Biochemist: A phenylalanine on a loop, beside a helix bearing leucines and lysines, marks this site. The target is a coenzyme Q-binding protein COQ10 START domain-containing protein from unclassified Armatimonadota.

Its sequence is: MPRFEASIVVNAPVAEVFALARDIERYPEFMPDVKSIRVTERSGKSQVSEWVALVSQFRIEMKWSEEDVWDEETYTCTWRQIKGDFQQYDGRWTFEPTPEGGTRMTMQVDYRYEVPLIGPMLKALVQKLMVQNANDILAALKKQAEGG

The starting minibinder, of 69 residues, is: SRLAMYDWIVPILAGFTEQIYRELVALLENVANDDQSDVPMTDEDRQNIRVLTEATKEAWAEVLRRRAQ

This is the structural model for those sequences.
């Protein structure tokens, strides 16, 4: 089961970084590869959203819906794909204070993407692109939180 | 198979500019040769990417042939 982790340190307090990350409908304003996000349902700590993103410079659109649970008491998010092209796509996002007064964001992702006949040929490419996408999201949030 | 990759790739490339095609090939070659990534790759993974890269180049030649008609 492909799994990866991505992490970045942000020079901003954890409450601010968490609030920025939770405001997902703003992502298209500062993440060029996120075309649109629309929250369609909200219930307690849970929300459902519809995403349209671009695969890097190749201009291929990916669309999916996911459920996110945002917990301010633990500064965590968990998400899972409800509908989309992956057989499995879910993860966990943690926000922890650093000794320097900043925030460590850690994203842990589990996915399964299988294409008949050619899937083995795509395995390494898909993993590379998924890791790159996760790191790009974290870097964009860092830049935004630090005054971008 | 290589033929299945070719048939899958040609429609994807049909709308590419030459610059985007070159960027795709560069990405594939970087993935196949990158030993410094946090994503570990086997020799089989690298060979699979190299096969995909060659199929991509063959598919691009077909795209160009179709545009000339």
């Amino acid at each position: 089961m492909p799994r990866f982790e991505a992490s970045i340190v942000v020079n901003a307090p954890v409450a601010e970084v968490f609030a920025l990350a939770r405001d997902i409908e703003r992502y298209p304003e500062f993440m060029p590869d996120v075309k649109s996000i629309r929250v369609t349902e909200r219930s307690g700590k849970s929300q459902v959203s519809e995403w349209v993103a671009l695969v890097s410079q190749f201009r291929i659109e990916m669309k999916w819906s996911e459920e996110d649970v945002w917990d301010e008491e633990t500064y965590t998010c968990t998400w899972r794909q409800i509908k989309g092209d992956f057989q499995q796509y879910d993860g966990r996002w943690t926000f922890e204070p650093t000794p320097e007064g900043g925030t460590r964001m850690t994203m842990q992702v589990d996915y399964r993407y299988e294409v008949p006949l050619i899937g083995p040929m795509l395995k390494a490419l898909v993993q590379k692109l998924m890791v790159q996408n996760a790191n790009d999201i974290l870097a964009a949030l860092k830049k935004q939180a630090e005054g971008g | 198979s290589r033929l299945a990759m070719y048939d899958w790739i040609v429609p994807i490339l049909a709308g590419f500019t030459e610059q985007i095609y070159r960027e795709l090939v560069a990405l594939l070659e970087n993935v196949a040769n990158d030993d410094q990534s946090d994503v570990p790759m086997t020799d089989e993974d690298r060979q699979n990417i190299r096969v995909l890269t060659e199929a991509t180049k063959e598919a691009w030649a077909e795209v160009l042939r179709r545009r000339a008609q």

How do they meet?

Structural biologist: Structures and rankings alike are computed here, with no assay behind them. That phenylalanine, target F58, touches I20, L24 and L27 of binder helix 2. Helix 1 lies against target I118, M121 and L122, while a binder loop and helix 3 follow the target helix.

Biochemist: What does M41F do in that binder loop, where methionine rests on target A124?

Structural biologist: The design ranks worse than the start. No reliable pose emerges, but a rigid ring may fit poorly where a flexible chain lay.

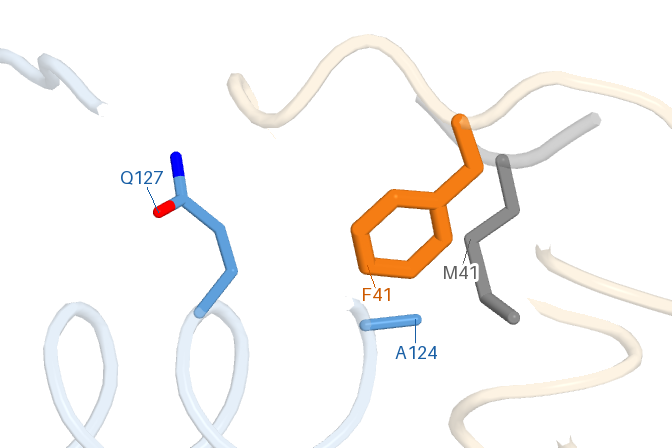
M41F near target A124 and Q127, with the old side chain gray, the new one orange and target residues blue. Here and below, any dashes link polar atoms that lie close in one sampled model; the discussion ignores those that don't recur across predictions.

Biochemist: And E23L, in helix 2? The glutamate only grazes target Q57 and F58.

Structural biologist: It also ranks worse, and its placement is uncertain. This peripheral position may prefer a polar side chain.

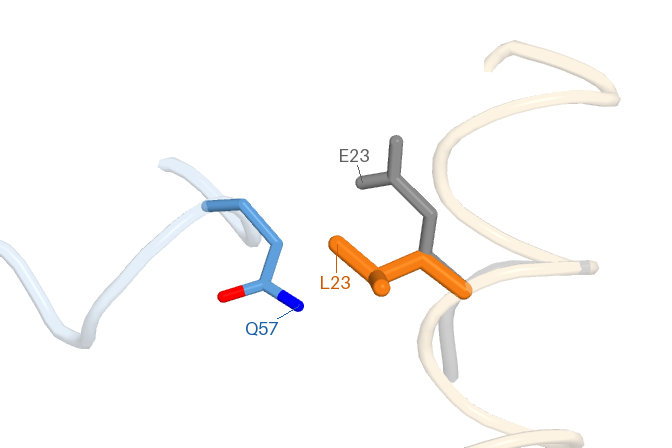
E23L overlaid on the earlier pose, beside target Q57.

Biochemist: Binder loop residue D34 forms a salt bridge with target K128. N48, in helix 3, hydrogen-bonds to the target's P120 backbone and touches M121. What about D34I/N48T?

Structural biologist: That pair ranks worse. There is no dependable pose, though isoleucine cannot form the salt bridge and threonine may not reach the backbone. Either could be responsible.

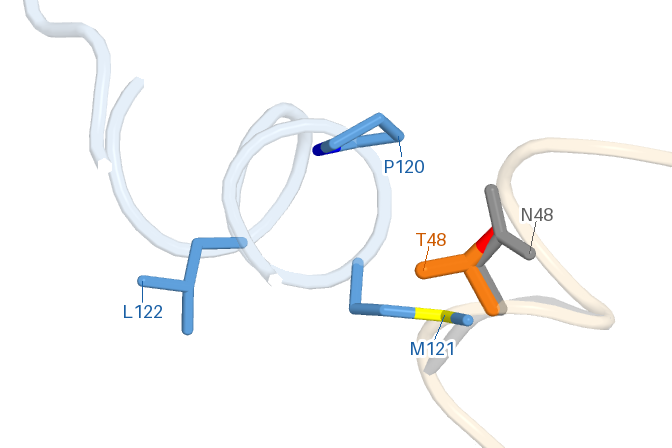
N48T overlaid on the earlier pose, with target P120, M121 and L122.

Biochemist: How does M5R/V39F fare? M5 in helix 1 contacts target I118 and M121, and V39 in the loop contacts target Q127 and V131.

Structural biologist: Worse than the start, with no clear docking. I suspect a charge among greasy residues, crowding by the ring, or both.

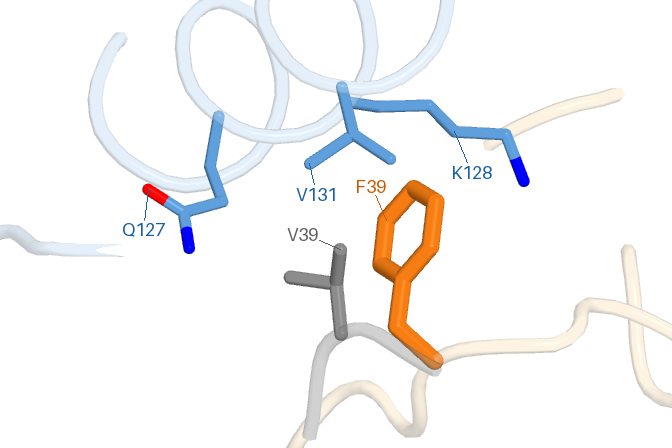
V39F beside target Q127, K128 and V131.

Biochemist: A4D/I49K changes a helix 1 alanine that brushes target I118 and a helix 3 isoleucine lying on target A124 and L125. What happens?

Structural biologist: It ranks worse, so the start remains the incumbent. The geometry is unresolved, but burying lysine against that nonpolar patch is plausibly costly.

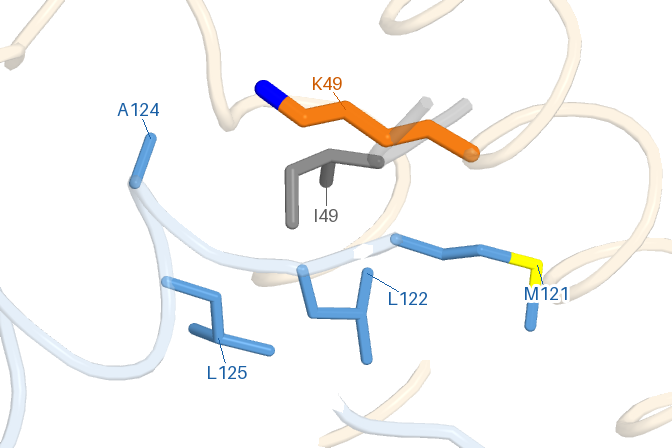
I49K among target M121, L122, A124 and L125.

Biochemist: L27Y/I49V alters the same isoleucine, plus the helix 2 leucine against target F58 and L125. Where does it land?

Structural biologist: It ranks far better and becomes the incumbent. Y27 contacts target F58 and L129, while V49 just skims L125. Binder M5, I12 and V31 gain contacts with target L122, I60 and L125, respectively. Binder W8 leaves target L122, and the salt bridges from D34 to target K128 and D45 to target K123 disappear. The larger aromatic side chain may help by spanning the target's loop and helix, although neither swap is isolated.

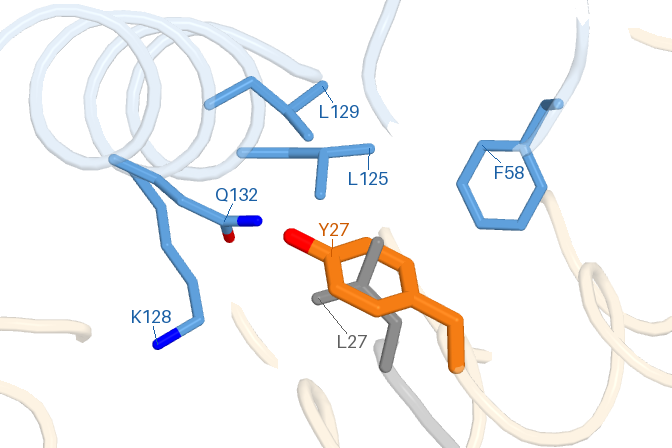
L27Y with target F58, L125, K128, L129 and Q132.

Biochemist: From there, what about F16I/E23V? F16, in a binder loop, leans on target I60, and E23 still grazes target Q57 and F58.

Structural biologist: This design ranks far worse and has no trustworthy pose. Lost aromatic packing could matter, as could another nonpolar residue at 23.

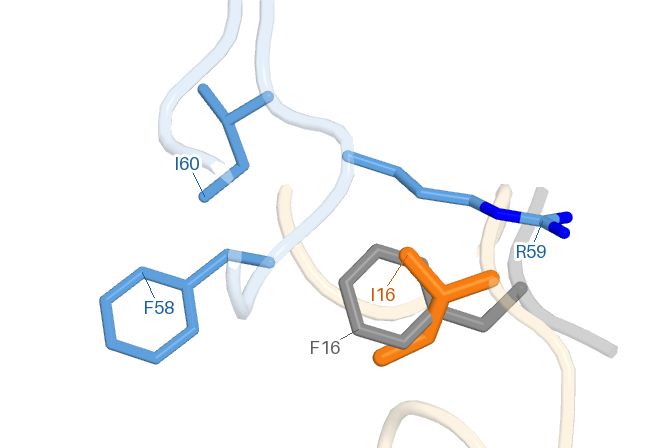
F16I near target F58, R59 and I60.

Biochemist: And E23R alone, at that same lightly touching glutamate?

Structural biologist: It ranks better and is carried forward. R23 hydrogen-bonds to the backbone of target Q57, probably because arginine offers reach and donor groups that glutamate lacks.

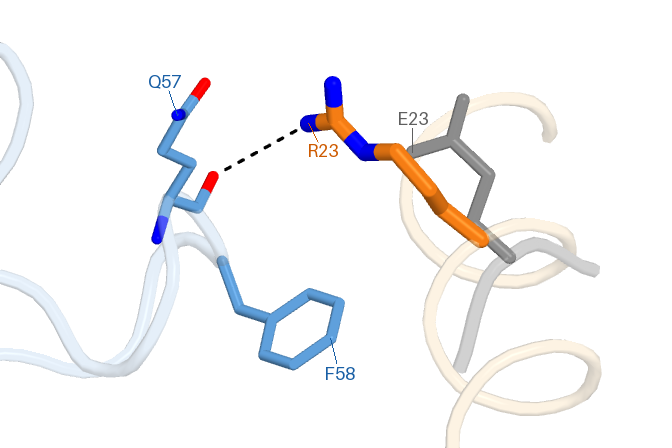
E23R beside target Q57 and F58.

Biochemist: L28 in helix 2 sits on target L125, and D45 in helix 3 now sits on target A124. What does L28A/D45E do?

Structural biologist: It ranks far worse than the incumbent, and the binder cannot be placed with confidence. Alanine may leave a hollow over L125, or the longer glutamate may fit badly.

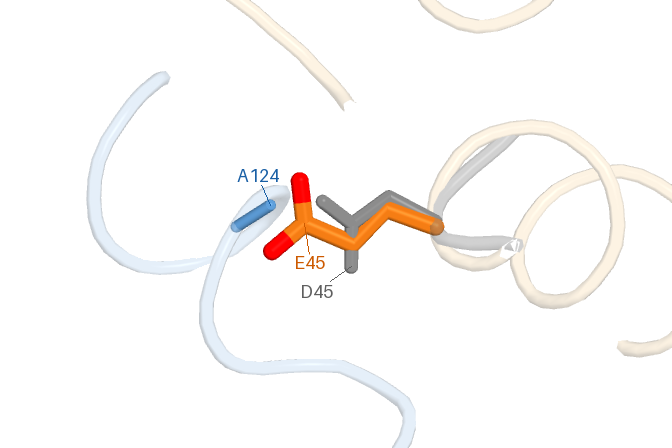
D45E overlaid on the earlier pose, next to target A124.

Biochemist: What about I20V, in helix 2? The isoleucine now touches target R59.

Structural biologist: The ranking is essentially unchanged, so the incumbent keeps I20. Valine still reaches R59, suggesting that the extra carbon contributes little.

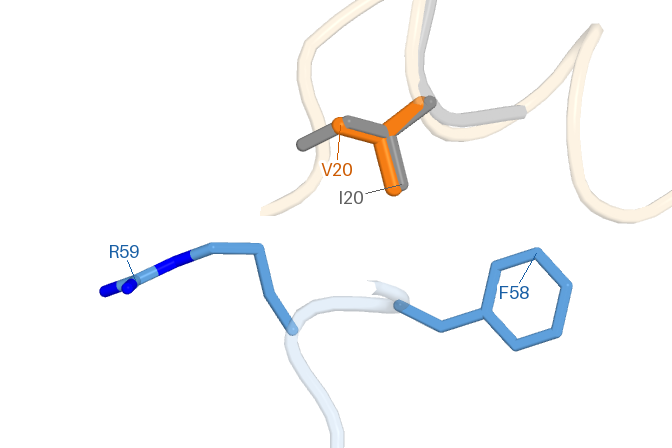
I20V with target F58 and R59.

Biochemist: R23H/D45P replaces the arginine bonded to target Q57 and the aspartate on target A124. How does it compare?

Structural biologist: It ranks far worse. Without a settled pose I can only infer that histidine falls short of the backbone, or that proline disturbs helix 3.

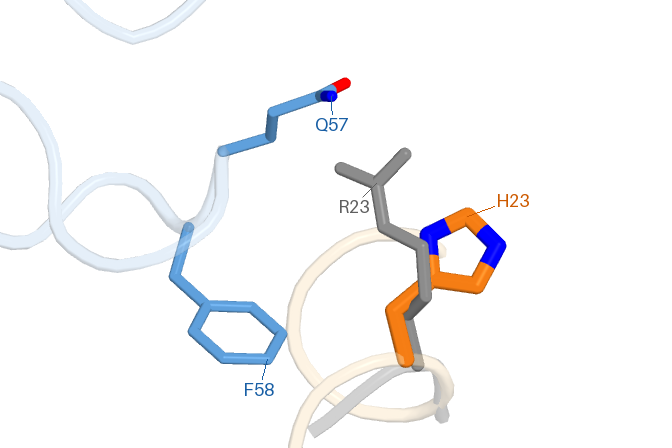
R23H overlaid on the earlier pose, near target Q57 and F58.

Biochemist: And M5N/D45F? Binder M5 now covers target I118, M121 and L122, with D45 still against A124.

Structural biologist: Far worse again, and the arrangement is uncertain. Asparagine seems a poor partner for that hydrophobic cluster, and phenylalanine may be too bulky at 45.

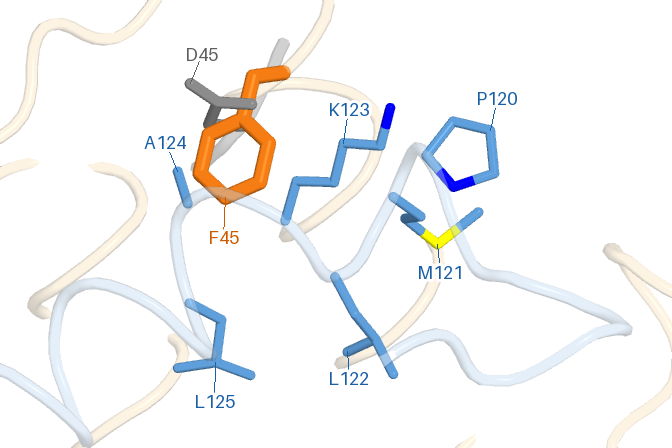
D45F beside the target stretch from P120 to L125.

Biochemist: What happens with Y27R, where the tyrosine lies against target F58 and L129?

Structural biologist: The design ranks worse. R27 keeps F58 and hydrogen-bonds to target S56, and binder M41 picks up target K128, but the L129 contact goes. A ring apparently suits this largely nonpolar spot better than a charge does.

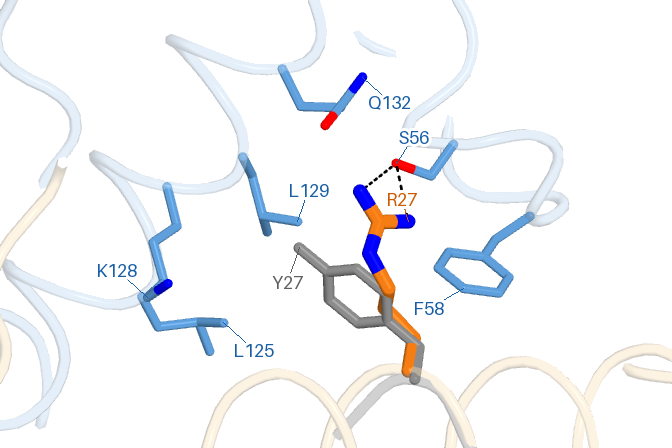
Y27R with target S56, F58, L125 and L129.

Biochemist: V39N/M41L changes two binder loop residues: V39 on target Q127, K128 and V131, and M41 on target A124. The result?

Structural biologist: A far worse ranking. N39 holds no consistent contact, and L41 only brushes target K128. The loop seems to depend on nonpolar side chains of the appropriate shape, though I cannot separate the swaps.

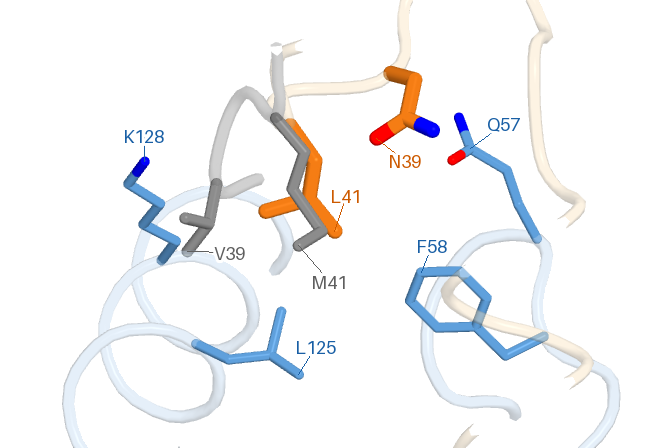
V39N/M41L, with the old binder overlaid on the new pose and target Q57, F58, L125 and K128 drawn.

Biochemist: How about Y27L/L52Y? Y27 spans target F58 and L129, while L52 in helix 3 meets target L122.

Structural biologist: That design ranks far worse, with no convincing pose. Returning to leucine may give up the span, and tyrosine at 52 may crowd L122.

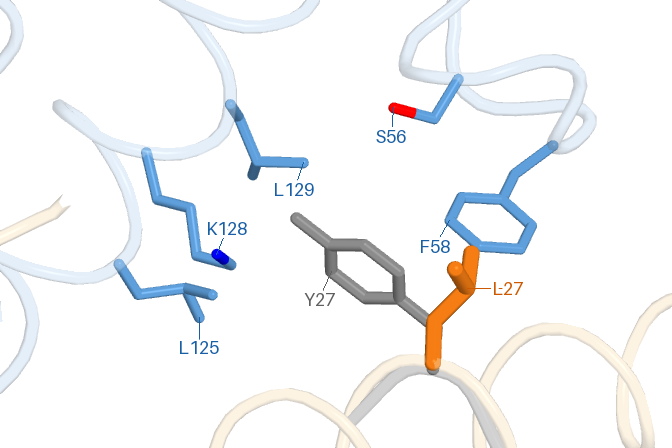
Y27L overlaid on the earlier pose, with target F58, L125 and L129.

Biochemist: And D38N/V49I? Binder loop residue D38 scarcely reaches target V131 and N135, and V49 only skims target L125.

Structural biologist: It ranks better and takes over as incumbent. The restored I49 nestles against L125, while N38 has no persistent partner. Binder W8, I9 and F16 gather on target F58, as Y27 leaves F58 and F16 leaves target I60. Fuller packing at 49 is a plausible cause, but removing the charge at 38 could also contribute.

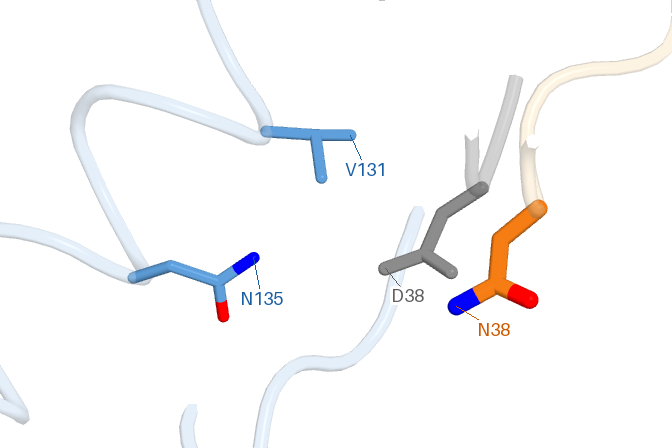
D38N near target V131 and N135.

Biochemist: Which design comes out best overall?

Structural biologist: That one, which differs from the start by E23R/L27Y/D38N. It ranks far better than the start, and its predicted interface is confident.

Its sequence is: SRLAMYDWIVPILAGFTEQIYRRLVAYLENVANDDQSNVPMTDEDRQNIRVLTEATKEAWAEVLRRRAQ

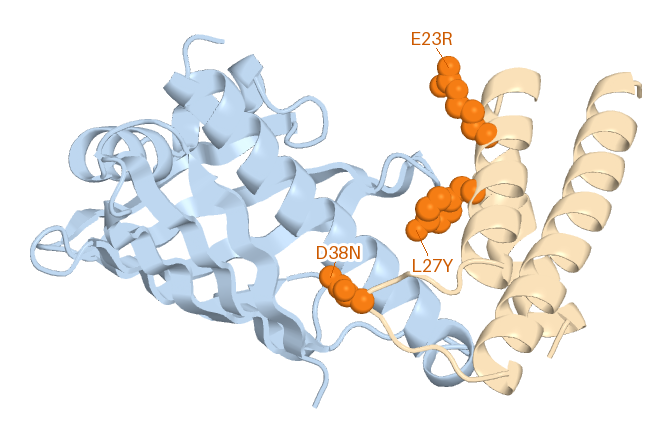
The whole final complex, with the target pale blue, the binder pale orange and the E23R/L27Y/D38N side chains as orange spheres.

Biochemist: So what does this target want from a binder?

Structural biologist: The predictions favor hydrophobic cover over two patches. Binder W8, I9, F16 and L24 surround target F58. Along the target helix, binder M5 and L52 meet L122, while Y27, L28 and I49 meet L125, and V39 and M41 hold the binder loop against V131 and A124. Polar contacts border this core: binder D34 and D45 pair with target K128 and K123, and N48 bonds to the target backbone.

Single swaps favor tyrosine over arginine at 27 and methionine over phenylalanine at 41, while 20 accepts isoleucine or valine. At 23 they favor arginine over glutamate and disfavor leucine, although the arginine's hydrogen bond is not among the final design's contacts. Paired swaps argue, less directly, against charged or polar residues at 5, 39 and 49, against shrinking 16 or 28 or enlarging 52, and against replacing D34, D45 or N48.